# Fitting a nanobody to a DUF2267 protein

How can a binder grip a surface where oily side chains lie among charged ones? The target, a DUF2267 domain-containing protein from unclassified Nitrospirota, poses this problem with a mostly helical site that mixes aromatic rings, leucines and methionines with arginines and glutamates. Nothing here is measured: all structures and outcomes are computed.

Target sequence: MKYDDFAQFVKERTRFRSDEDANRAISSVIELLGQRISSSQAVDIAAALPPEVRPYLMQRVQTPEAEPFALEKFLSAVGERTGVDRAAAGEQARAVLSVVGEWLPREELRDTLAQLPNEMRGFFEWMKKAA

Starting nanobody: QVQLQESGGGLVQPGGSLRLSCAASGRTFRFIAMGWFRQAPGKGREFVASINALGHSTDYTDSVKGRFTISRDNAKNTMYLQMNNLKPEDTATYYCARPDFLGGLGPGDVEFHWGQGTQVTVSS

Co-folded model of the target and the binder:
Amino acid sequence: MKYDDFAQFVKERTRFRSDEDANRAISSVIELLGQRISSSQAVDIAAALPPEVRPYLMQRVQTPEAEPFALEKFLSAVGERTGVDRAAAGEQARAVLSVVGEWLPREELRDTLAQLPNEMRGFFEWMKKAA
Amino acid sequence: QVQLQESGGGLVQPGGSLRLSCAASGRTFRFIAMGWFRQAPGKGREFVASINALGHSTDYTDSVKGRFTISRDNAKNTMYLQMNNLKPEDTATYYCARPDFLGGLGPGDVEFHWGQGTQVTVSS
């Protein structure tokens, strides 16, 4: 499963159409996701993702303290890393995480979502909510 | 602007089959997951099936598993729903849907483009 396809899927889901912008969003969001899941879960999902993004997922520092997850902190961190405002950071997170949600096997997605707050689920699972 | 057009609906007896098509405009079809939804009279719209952009992963609501098959042909910008062993409870207007990730205010606020719908009626 090729990185170029992954990056093209992300690019088509944002207003930022350049490859450089897509690559920056991918690395930033994947690295931040890796900081919010356990090391064992990061290893489990890395096999389903393109090899080029695995280092970002696996470059997590030690498991974070039991700090409360805050969606706003997550999006702020995305925006700081990519140089965009909060709304654009939300679009980048949605673009990257929606592609991750489509690429992960169902069991890996379920296990990942079990480690994230419910407010993050909509980034990964959105089709059924159309109803 | 994306345009979606469903076709293939009709009247069929219980146990029969229909194949729905959803023709999509635009060059981005192959990058986007697609879905089928249905709405019976007096009820809300419900999820039927979805297929990821590459066609490798599908999902179905429980009541149609084993009877319906979603597929896509990215060269033709078309998604399909093969419906076998139809039952009266499958009677509904069927819609295809394509997400639009450029709108919305937060997680799960993905907007959708919808077709006009095609009627499926299963009756003796």
């Amino acid at each position: 499963m090729k990185y170029d396809d992954f990056a093209q899927f992300v690019k088509e889901r944002t207003r930022f159409r350049s490859d450089e912008d897509a690559n920056r969003a991918i690395s930033s969001v994947i690295e931040l996701l890796g900081q919010r899941i356990s090391s064992s879960q990061a290893v489990d999902i890395a096999a389903a993702l393109p090899p080029e993004v695995r280092p970002y997922l696996m470059q997590r520092v030690q498991t974070p303290e039991a700090e409360p997850f805050a969606l706003e902190k997550f999006l702020s961190a995305v925006g700081e890393r990519t140089g965009v405002d909060r709304a654009a950071a939300g679009e980048q997170a949605r673009a990257v995480l929606s592609v991750v949600g489509e690429w992960l096997p169902r069991e890996e997605l379920r296990d990942t979502l079990a480690q994230l707050p419910n407010e993050m689920r909509g980034f990964f699972e959105w089709m059924k909510k159309a109803a | 602007q994306v345009q979606l057009q469903e076709s293939g609906g009709g009247l069929v007896q219980p146990g029969g089959s229909l194949r729905l098509s959803c023709a999509a405009s635009g060059r981005t079809f192959r990058f986007i997951a697609m879905g089928w939804f249905r709405q019976a009279p007096g009820k809300g719209r419900e999820f039927v099936a979805s297929i990821n952009a590459l066609g490798h992963s599908t999902d179905y609501t429980d009541s149609v598993k084993g009877r319906f098959t979603i597929s896509r042909d990215n060269a033709k910008n078309t998604m399909y729903l093969q419906m076998n062993n139809l039952k009266p409870e499958d009677t509904a207007t069927y819609y295809c849907a394509r997400p639009d990730f450029l709108g919305g205010l937060g997680p799960g606020d993905v907007e959708f483009h919808w077709g006009q719908g095609t009627q499926v009626t299963v009756s003796s």

Numbering runs sequentially along each chain, without an antibody scheme. Every mutation is in the binder, and each trial is compared with the baseline, the best design so far.

At the start, the binder's CDR1 and CDR2 loops meet the target around Phe9. CDR3 reaches across target Arg13, Arg94, Phe123 and Trp126, while the framework covers the target's C-terminal end.

## Trial 1: glycine 104 to phenylalanine

What does glycine 104 to phenylalanine do to affinity for the target?

Prediction: It raises it, and this design becomes the baseline.

The CDR3 glycine only grazes target Arg94. The new ring packs against target Leu75, Gly90, Glu91, Arg94 and Phe123, probably burying nonpolar surface that glycine leaves uncovered. Nearby, binder Gly103 gains a backbone hydrogen bond to target Glu91, while binder Leu102 and Gly106 lose theirs to target Arg15 and Arg94.

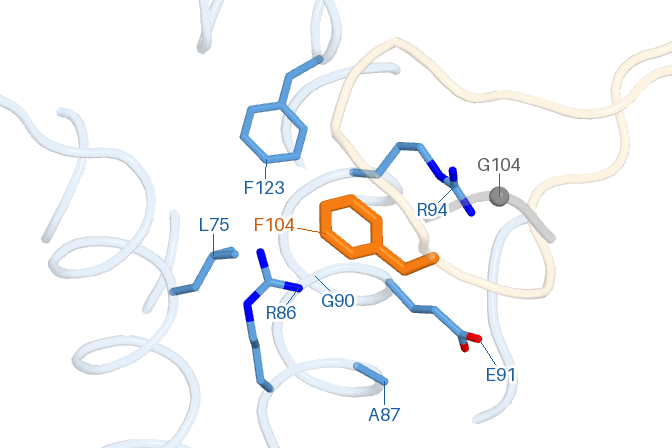
Glycine 104 to phenylalanine near target Leu75, Arg94 and Phe123, with the old side chain gray, the new one orange and target residues blue. Only one of the repeated predictions is pictured each time, with dashes for its possible hydrogen bonds; the text follows the consensus of the predictions, so the two can differ.

## Trial 2: serine 57 to glutamate

Is serine 57 to glutamate positive, negative or null for affinity?

Prediction: Null, most likely, so the baseline stays.

This CDR2 serine has no steady contact. Glutamate brushes target Pro105 and Arg106, and the backbone of binder Thr58 gains a hydrogen bond to that arginine. The charges are complementary, but the contact seems too peripheral to matter.

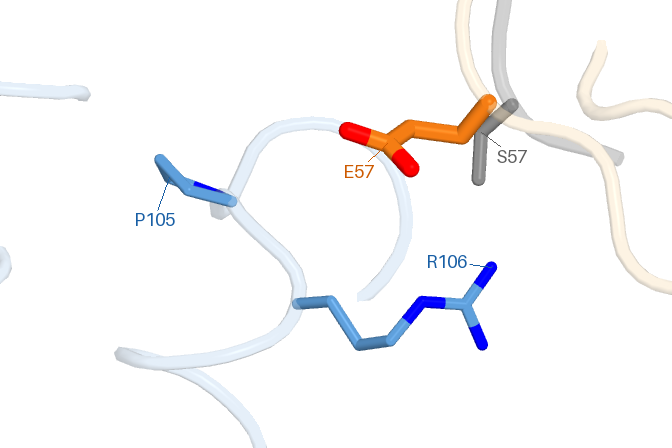
Serine 57 to glutamate, with target Pro105 and Arg106.

## Trial 3: serine 57 to glutamate, phenylalanine 101 to tyrosine

Do serine 57 to glutamate and phenylalanine 101 to tyrosine together bring about stronger binding?

Prediction: No, binding about matches the baseline, and the pair is set aside.

Binder Glu57 now forms a salt bridge with target Arg106. In CDR3, tyrosine keeps phenylalanine's packing on target Arg13 and Trp126 and its backbone hydrogen bond to Arg94, but stops packing on Arg94. The extra hydroxyl appears tolerable, although small opposing effects could cancel.

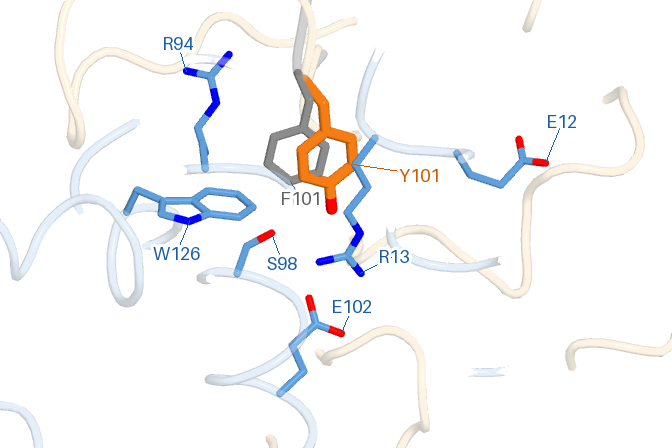
Phenylalanine 101 to tyrosine, with target Arg13, Arg94 and Trp126.

## Trial 4: alanine 33 to proline

Could alanine 33 to proline cost the binder some of its grip?

Prediction: No, the grip tightens, and proline joins the baseline.

The CDR1 alanine rests on target Trp126 alone, whereas proline also reaches Glu102 and Met127. Its compact ring plausibly fills the space better and may stiffen the backbone. Binder Thr58 also gains its hydrogen bond to target Arg106, but that bond brings no benefit in the previous two trials.

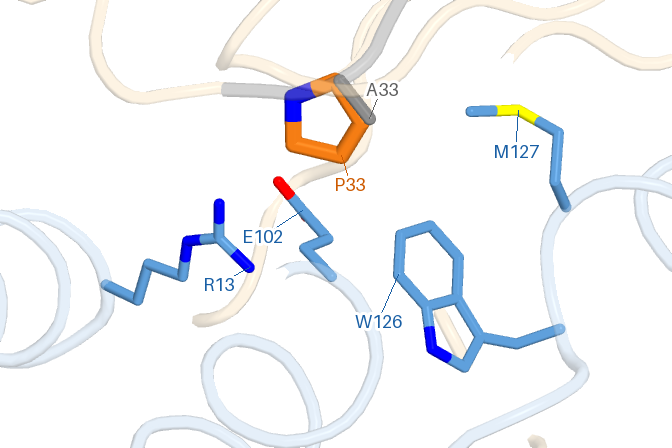
Alanine 33 to proline, with target Glu102, Trp126 and Met127.

## Trial 5: leucine 54 to aspartate

What is the likely effect of leucine 54 to aspartate?

Prediction: Likely no real change in binding, so leucine stays.

This CDR2 leucine packs on target Met1, Phe9 and Trp103, while aspartate makes only glancing contact with Trp103. Giving up nonpolar packing would usually carry a cost, and the contacts do not explain why none appears.

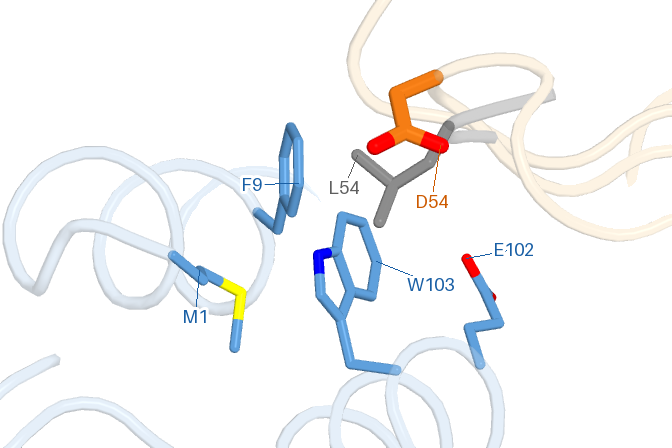
Leucine 54 to aspartate, with target Met1, Phe9 and Trp103.

## Trial 6: phenylalanine 101 to aspartate

Does phenylalanine 101 to aspartate make this a better binder?

Prediction: No, a far worse one, and phenylalanine stays.

Aspartate loses the ring's packing on target Arg13, Arg94 and Trp126, along with the backbone hydrogen bond to Arg94, and merely skims Arg13. The disruption spreads: binder Gly103 loses its hydrogen bonds to target Glu91 and Arg94, and binder Phe104 leaves target Leu75.

Two nearby arginines might seem to invite an acid. However, arginine also offers a long chain and a flat face to pack against, and a ring here apparently anchors the surrounding loop.

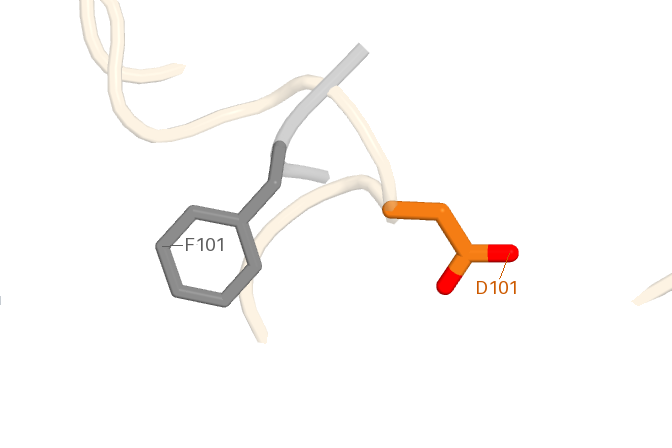
Phenylalanine 101 to aspartate, with the old binder laid onto the new pose and no target residue close enough to be drawn.

## Trial 7: leucine 54 to valine, serine 57 to glutamate

What do leucine 54 to valine and serine 57 to glutamate do to affinity?

Prediction: They raise it, and both enter the baseline.

Valine keeps leucine's contacts with target Met1, Phe9 and Trp103, and adds packing and a backbone hydrogen bond to target Glu102, which binder Pro33 stops touching. Binder position 57 only grazes target Arg106, before and after. The shorter valine may let CDR2 settle closer, but it is never tested alone, so the gain belongs to the pair.

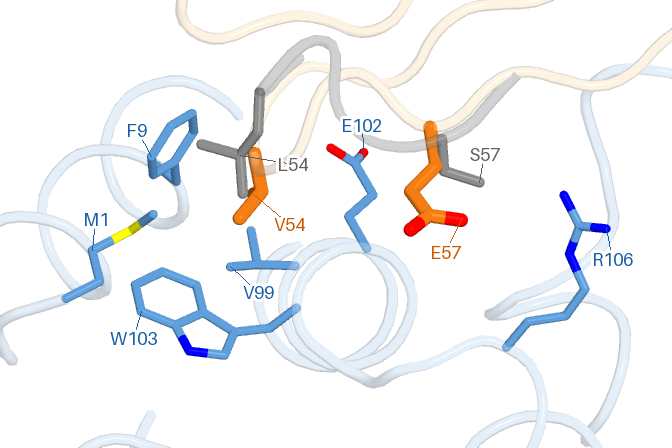
Leucine 54 to valine and serine 57 to glutamate, with target Met1, Phe9, Glu102, Trp103 and Arg106.

## Trial 8: phenylalanine 31 to isoleucine

Would you rate phenylalanine 31 to isoleucine positive, negative or null for affinity?

Prediction: Negative, most likely, so the mutation is dropped.

The CDR1 phenylalanine lies against target Gln8, Phe9 and Glu12. Isoleucine keeps the last two and the backbone hydrogen bond to target Arg13, but misses Gln8. Binder Ala53 also loses target Phe9. A shorter, branched side chain seems unable to span this stretch of helix.

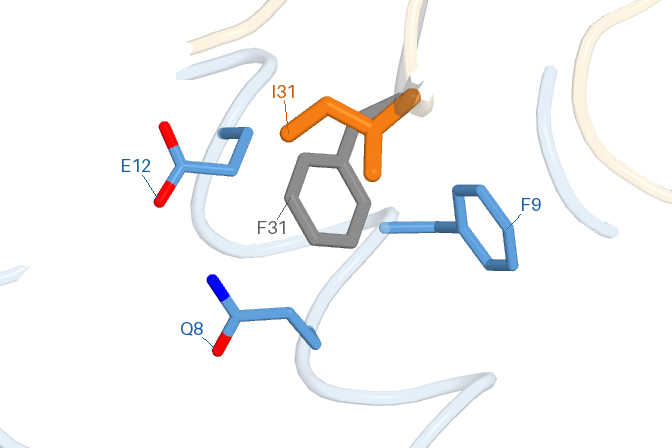
Phenylalanine 31 to isoleucine, with target Gln8, Phe9 and Glu12.

## Trial 9: threonine 58 to serine

Does threonine 58 to serine bring about stronger binding?

Prediction: No, binding is about level, and threonine stays.

Both residues hydrogen-bond to target Arg106 through the CDR2 backbone, which probably makes threonine's methyl group dispensable. Binder Phe47 loses its packing on target Met127 without evident cost.

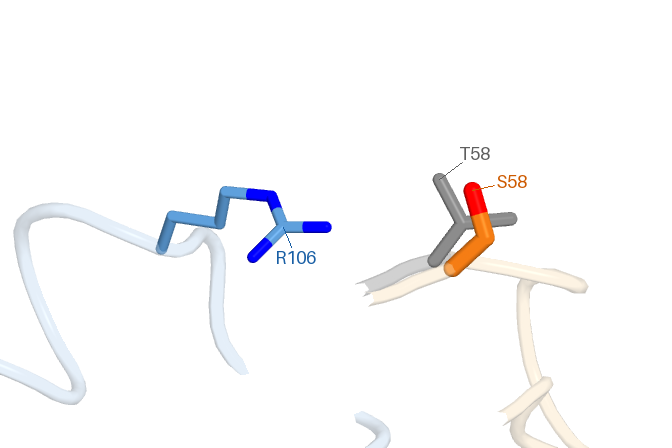
Threonine 58 to serine, with target Arg106.

## Trial 10: leucine 102 to glutamine

Could leucine 102 to glutamine loosen the binder's grip?

Prediction: No, the grip stays much as before, and leucine remains.

The CDR3 leucine packs on Thr14 and Arg15 in a target loop, while glutamine lightly touches target Arg15, Glu91 and Arg94. Such polar surroundings may accept either residue. Binder Pro33 also loses target Trp126, and binder Phe37 and Phe47 lose target Met127; why this costs nothing is unclear.

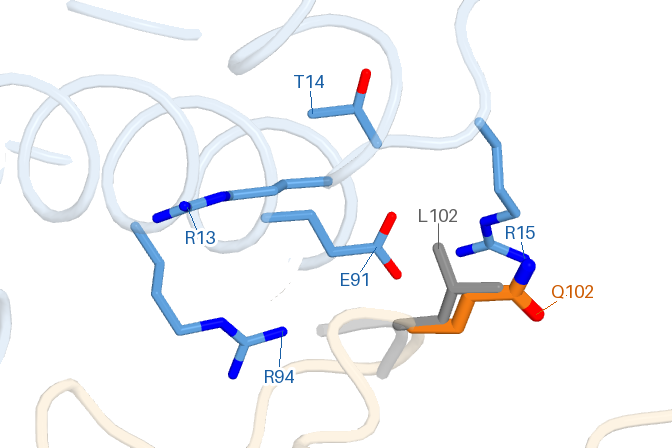
Leucine 102 to glutamine, with target Thr14, Arg15, Glu91 and Arg94.

## Trial 11: arginine 30 to glutamine, proline 107 to leucine

What is the likely effect of arginine 30 to glutamine combined with proline 107 to leucine?

Prediction: Likely a large loss in binding, and neither mutation is kept.

In the baseline, binder Arg30 in CDR1 hardly meets target Phe9, while binder Pro107 in CDR3 sits against target Leu71, Gly122 and Phe123. The mutant cannot be placed reliably on the target, so its contacts are unknown. Losing a snug, loop-shaping proline is a plausible cause, but the two mutations cannot be separated.

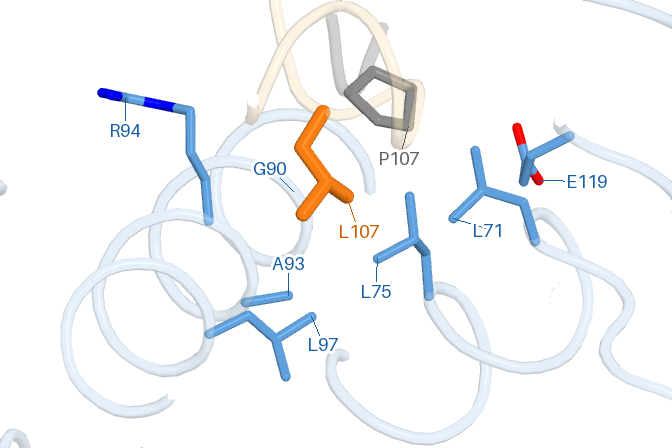
Proline 107 to leucine, with target Leu71, Leu75, Arg94 and Leu97.

## Trial 12: proline 33 to serine, phenylalanine 101 to leucine

Do proline 33 to serine and phenylalanine 101 to leucine make a better binder?

Prediction: No, a much worse one, and the baseline stands.

Serine trades proline's packing on target Trp126 and Met127 for hydrogen bonds to target Glu102, and binder Val54 loses its hold on that glutamate. Leucine keeps the contacts with target Arg13 and Trp126 and the backbone bond to Arg94, but no longer packs on Arg94. Either mutation could be responsible; together, they suggest that new hydrogen bonds do not repay the lost fit.

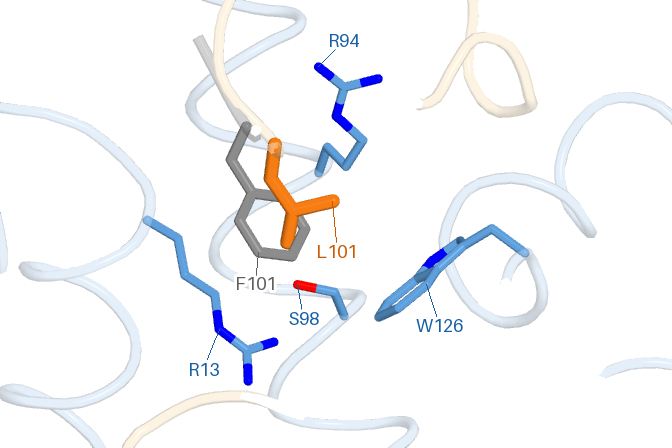
Phenylalanine 101 to leucine, with target Arg13, Arg94 and Trp126.

## Trial 13: glycine 103 to proline

What does glycine 103 to proline do to affinity?

Prediction: It leaves it essentially unchanged, so glycine stays.

Proline, which has no backbone NH, loses this CDR3 glycine's hydrogen bonds to target Glu91 and Arg94 and only brushes those residues and Arg15. Binder Leu102 and Phe104 gain packing on target Glu91, which may compensate.

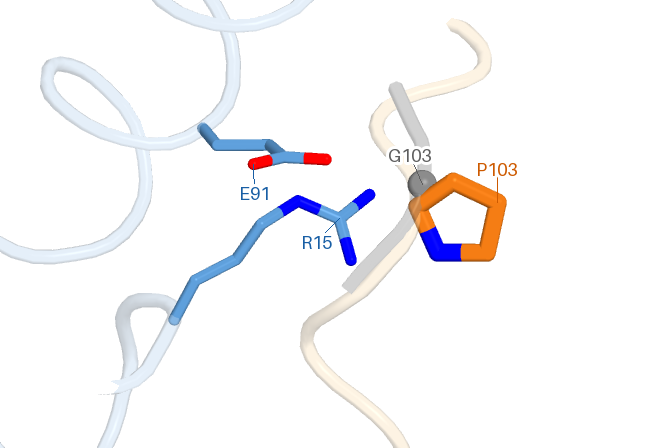
Glycine 103 to proline, with target Arg15 and Glu91.

## Trial 14: valine 54 to alanine, glycine 103 to leucine

Are valine 54 to alanine and glycine 103 to leucine together positive, negative or null for affinity?

Prediction: Negative, most likely, and both are discarded.

Alanine keeps target Trp103 but loses Met1, Phe9 and Glu102. Leucine replaces glycine's hydrogen bonds to target Glu91 and Arg94 with faint contacts, and binder Phe101 and Val110 lose interactions with that arginine. A new salt bridge from binder Asp59 to target Arg106 does not rescue the design. Similar losses at binder positions 54 and 103 are tolerated separately in earlier trials, so the cause remains uncertain.

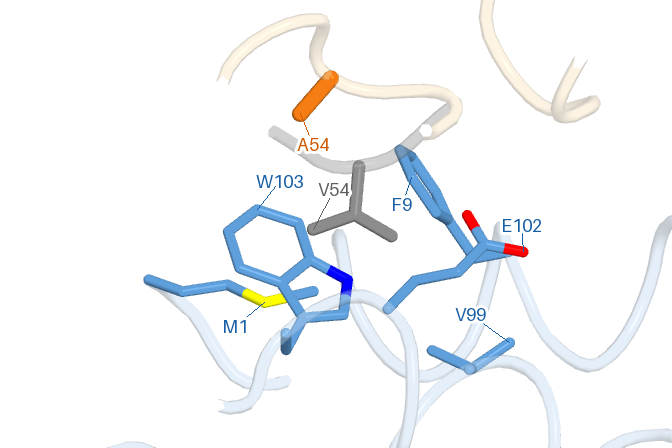
Valine 54 to alanine, with target Met1, Phe9, Glu102 and Trp103.

## Trial 15: phenylalanine 31 to arginine

Does phenylalanine 31 to arginine bring about stronger binding?

Prediction: No, binding roughly equals the baseline, which is retained.

Arginine preserves the packing on target Gln8, Phe9 and Glu12 and the backbone bond to Arg13. Binder Arg27 also gains a salt bridge to target Glu12. Set beside isoleucine, this suggests that reach matters more here than oiliness.

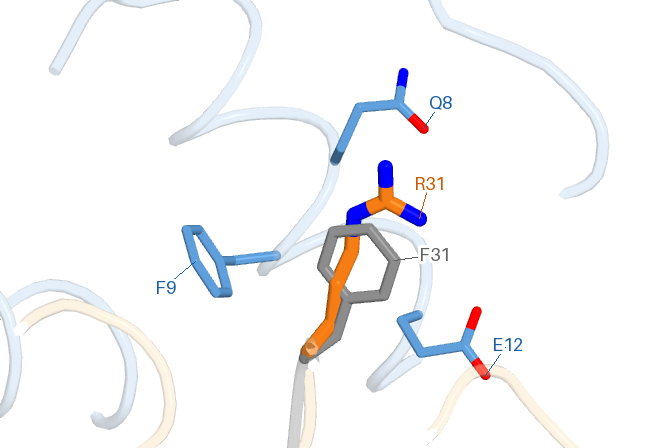
Phenylalanine 31 to arginine, with target Gln8, Phe9 and Glu12.

## Trial 16: phenylalanine 31 to tyrosine

Could phenylalanine 31 to tyrosine cost the binder some of its grip?

Prediction: No, the grip is much the same, and phenylalanine stays.

Tyrosine covers target Gln8, Phe9 and Glu12 and keeps the backbone bond to Arg13. Its hydroxyl finds no new partner, so the shared ring presumably does the work.

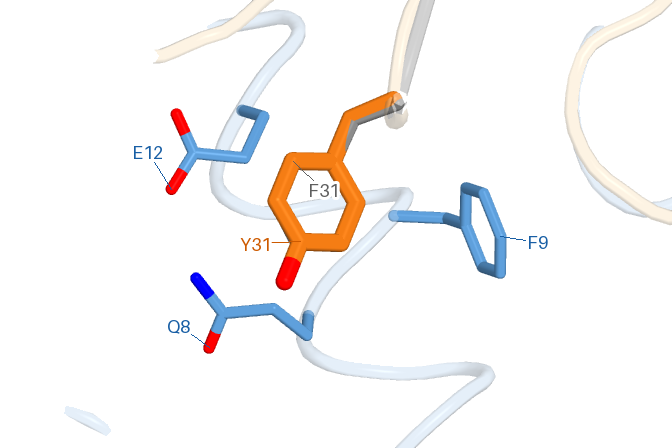
Phenylalanine 31 to tyrosine, with target Gln8, Phe9 and Glu12.

## Trial 17: valine 110 to leucine

What is the likely effect of valine 110 to leucine?

Prediction: Likely no real change in binding, so valine stays.

Both side chains pack from CDR3 onto target Arg94 and Trp126. The larger leucine reaches no additional partner, and binder Phe112 loses contact with that tryptophan, so extra bulk seems to offer little.

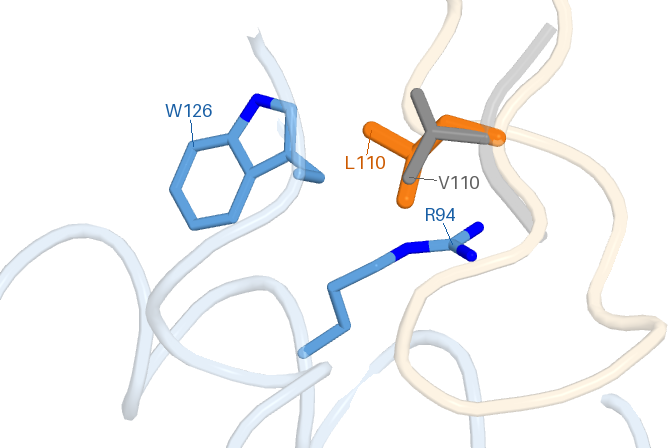
Valine 110 to leucine, with target Arg94 and Trp126.

## The final design

The best design comes from trial 7 and carries glycine 104 to phenylalanine, alanine 33 to proline, leucine 54 to valine and serine 57 to glutamate. It is predicted to bind far better than the start, with a confidently modelled interface.

Final sequence: QVQLQESGGGLVQPGGSLRLSCAASGRTFRFIPMGWFRQAPGKGREFVASINAVGHETDYTDSVKGRFTISRDNAKNTMYLQMNNLKPEDTATYYCARPDFLGFLGPGDVEFHWGQGTQVTVSS

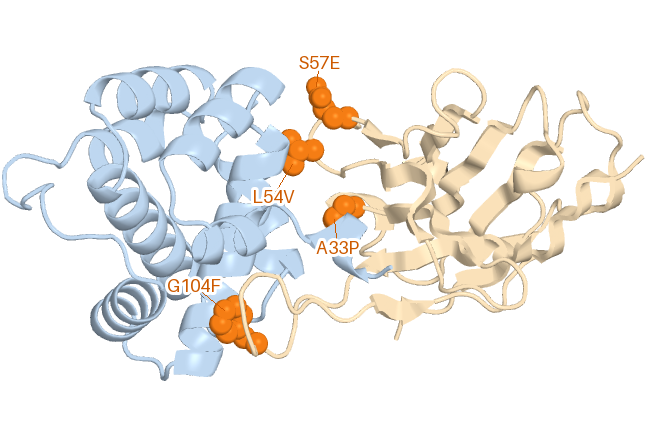
The whole final complex, with the target pale blue, the binder pale orange and the side chains that differ from the start as orange spheres.

## What this target wants from a binder

The predictions favor well-fitted packing, even beside charged residues. In CDR3, they favor an aromatic ring at binder position 101, against target Arg13 and Trp126, and phenylalanine at 104, against target Leu75, Gly90 and Phe123. In CDR1, they favor proline at 33, on target Trp126 and Met127, and a far-reaching side chain at 31, such as phenylalanine, tyrosine or arginine. In CDR2, valine at 54, beside target Phe9, Glu102 and Trp103, is favored in combination with glutamate at 57.

Binder Pro107 is prudent to keep, though it is never tested alone. Binder Phe37, Phe47, Phe112 and Trp114 cover the target's C-terminal end and are not varied. Binder positions 58, 102, 103 and 110 tolerate the single mutations tried.

The predictions argue against aspartate at binder position 101, isoleucine at 31, and the paired mutations tried at 30 and 107, 33 and 101, and 54 and 103. They also give little reason to chase salt bridges, since those gained here come with no predicted improvement in binding.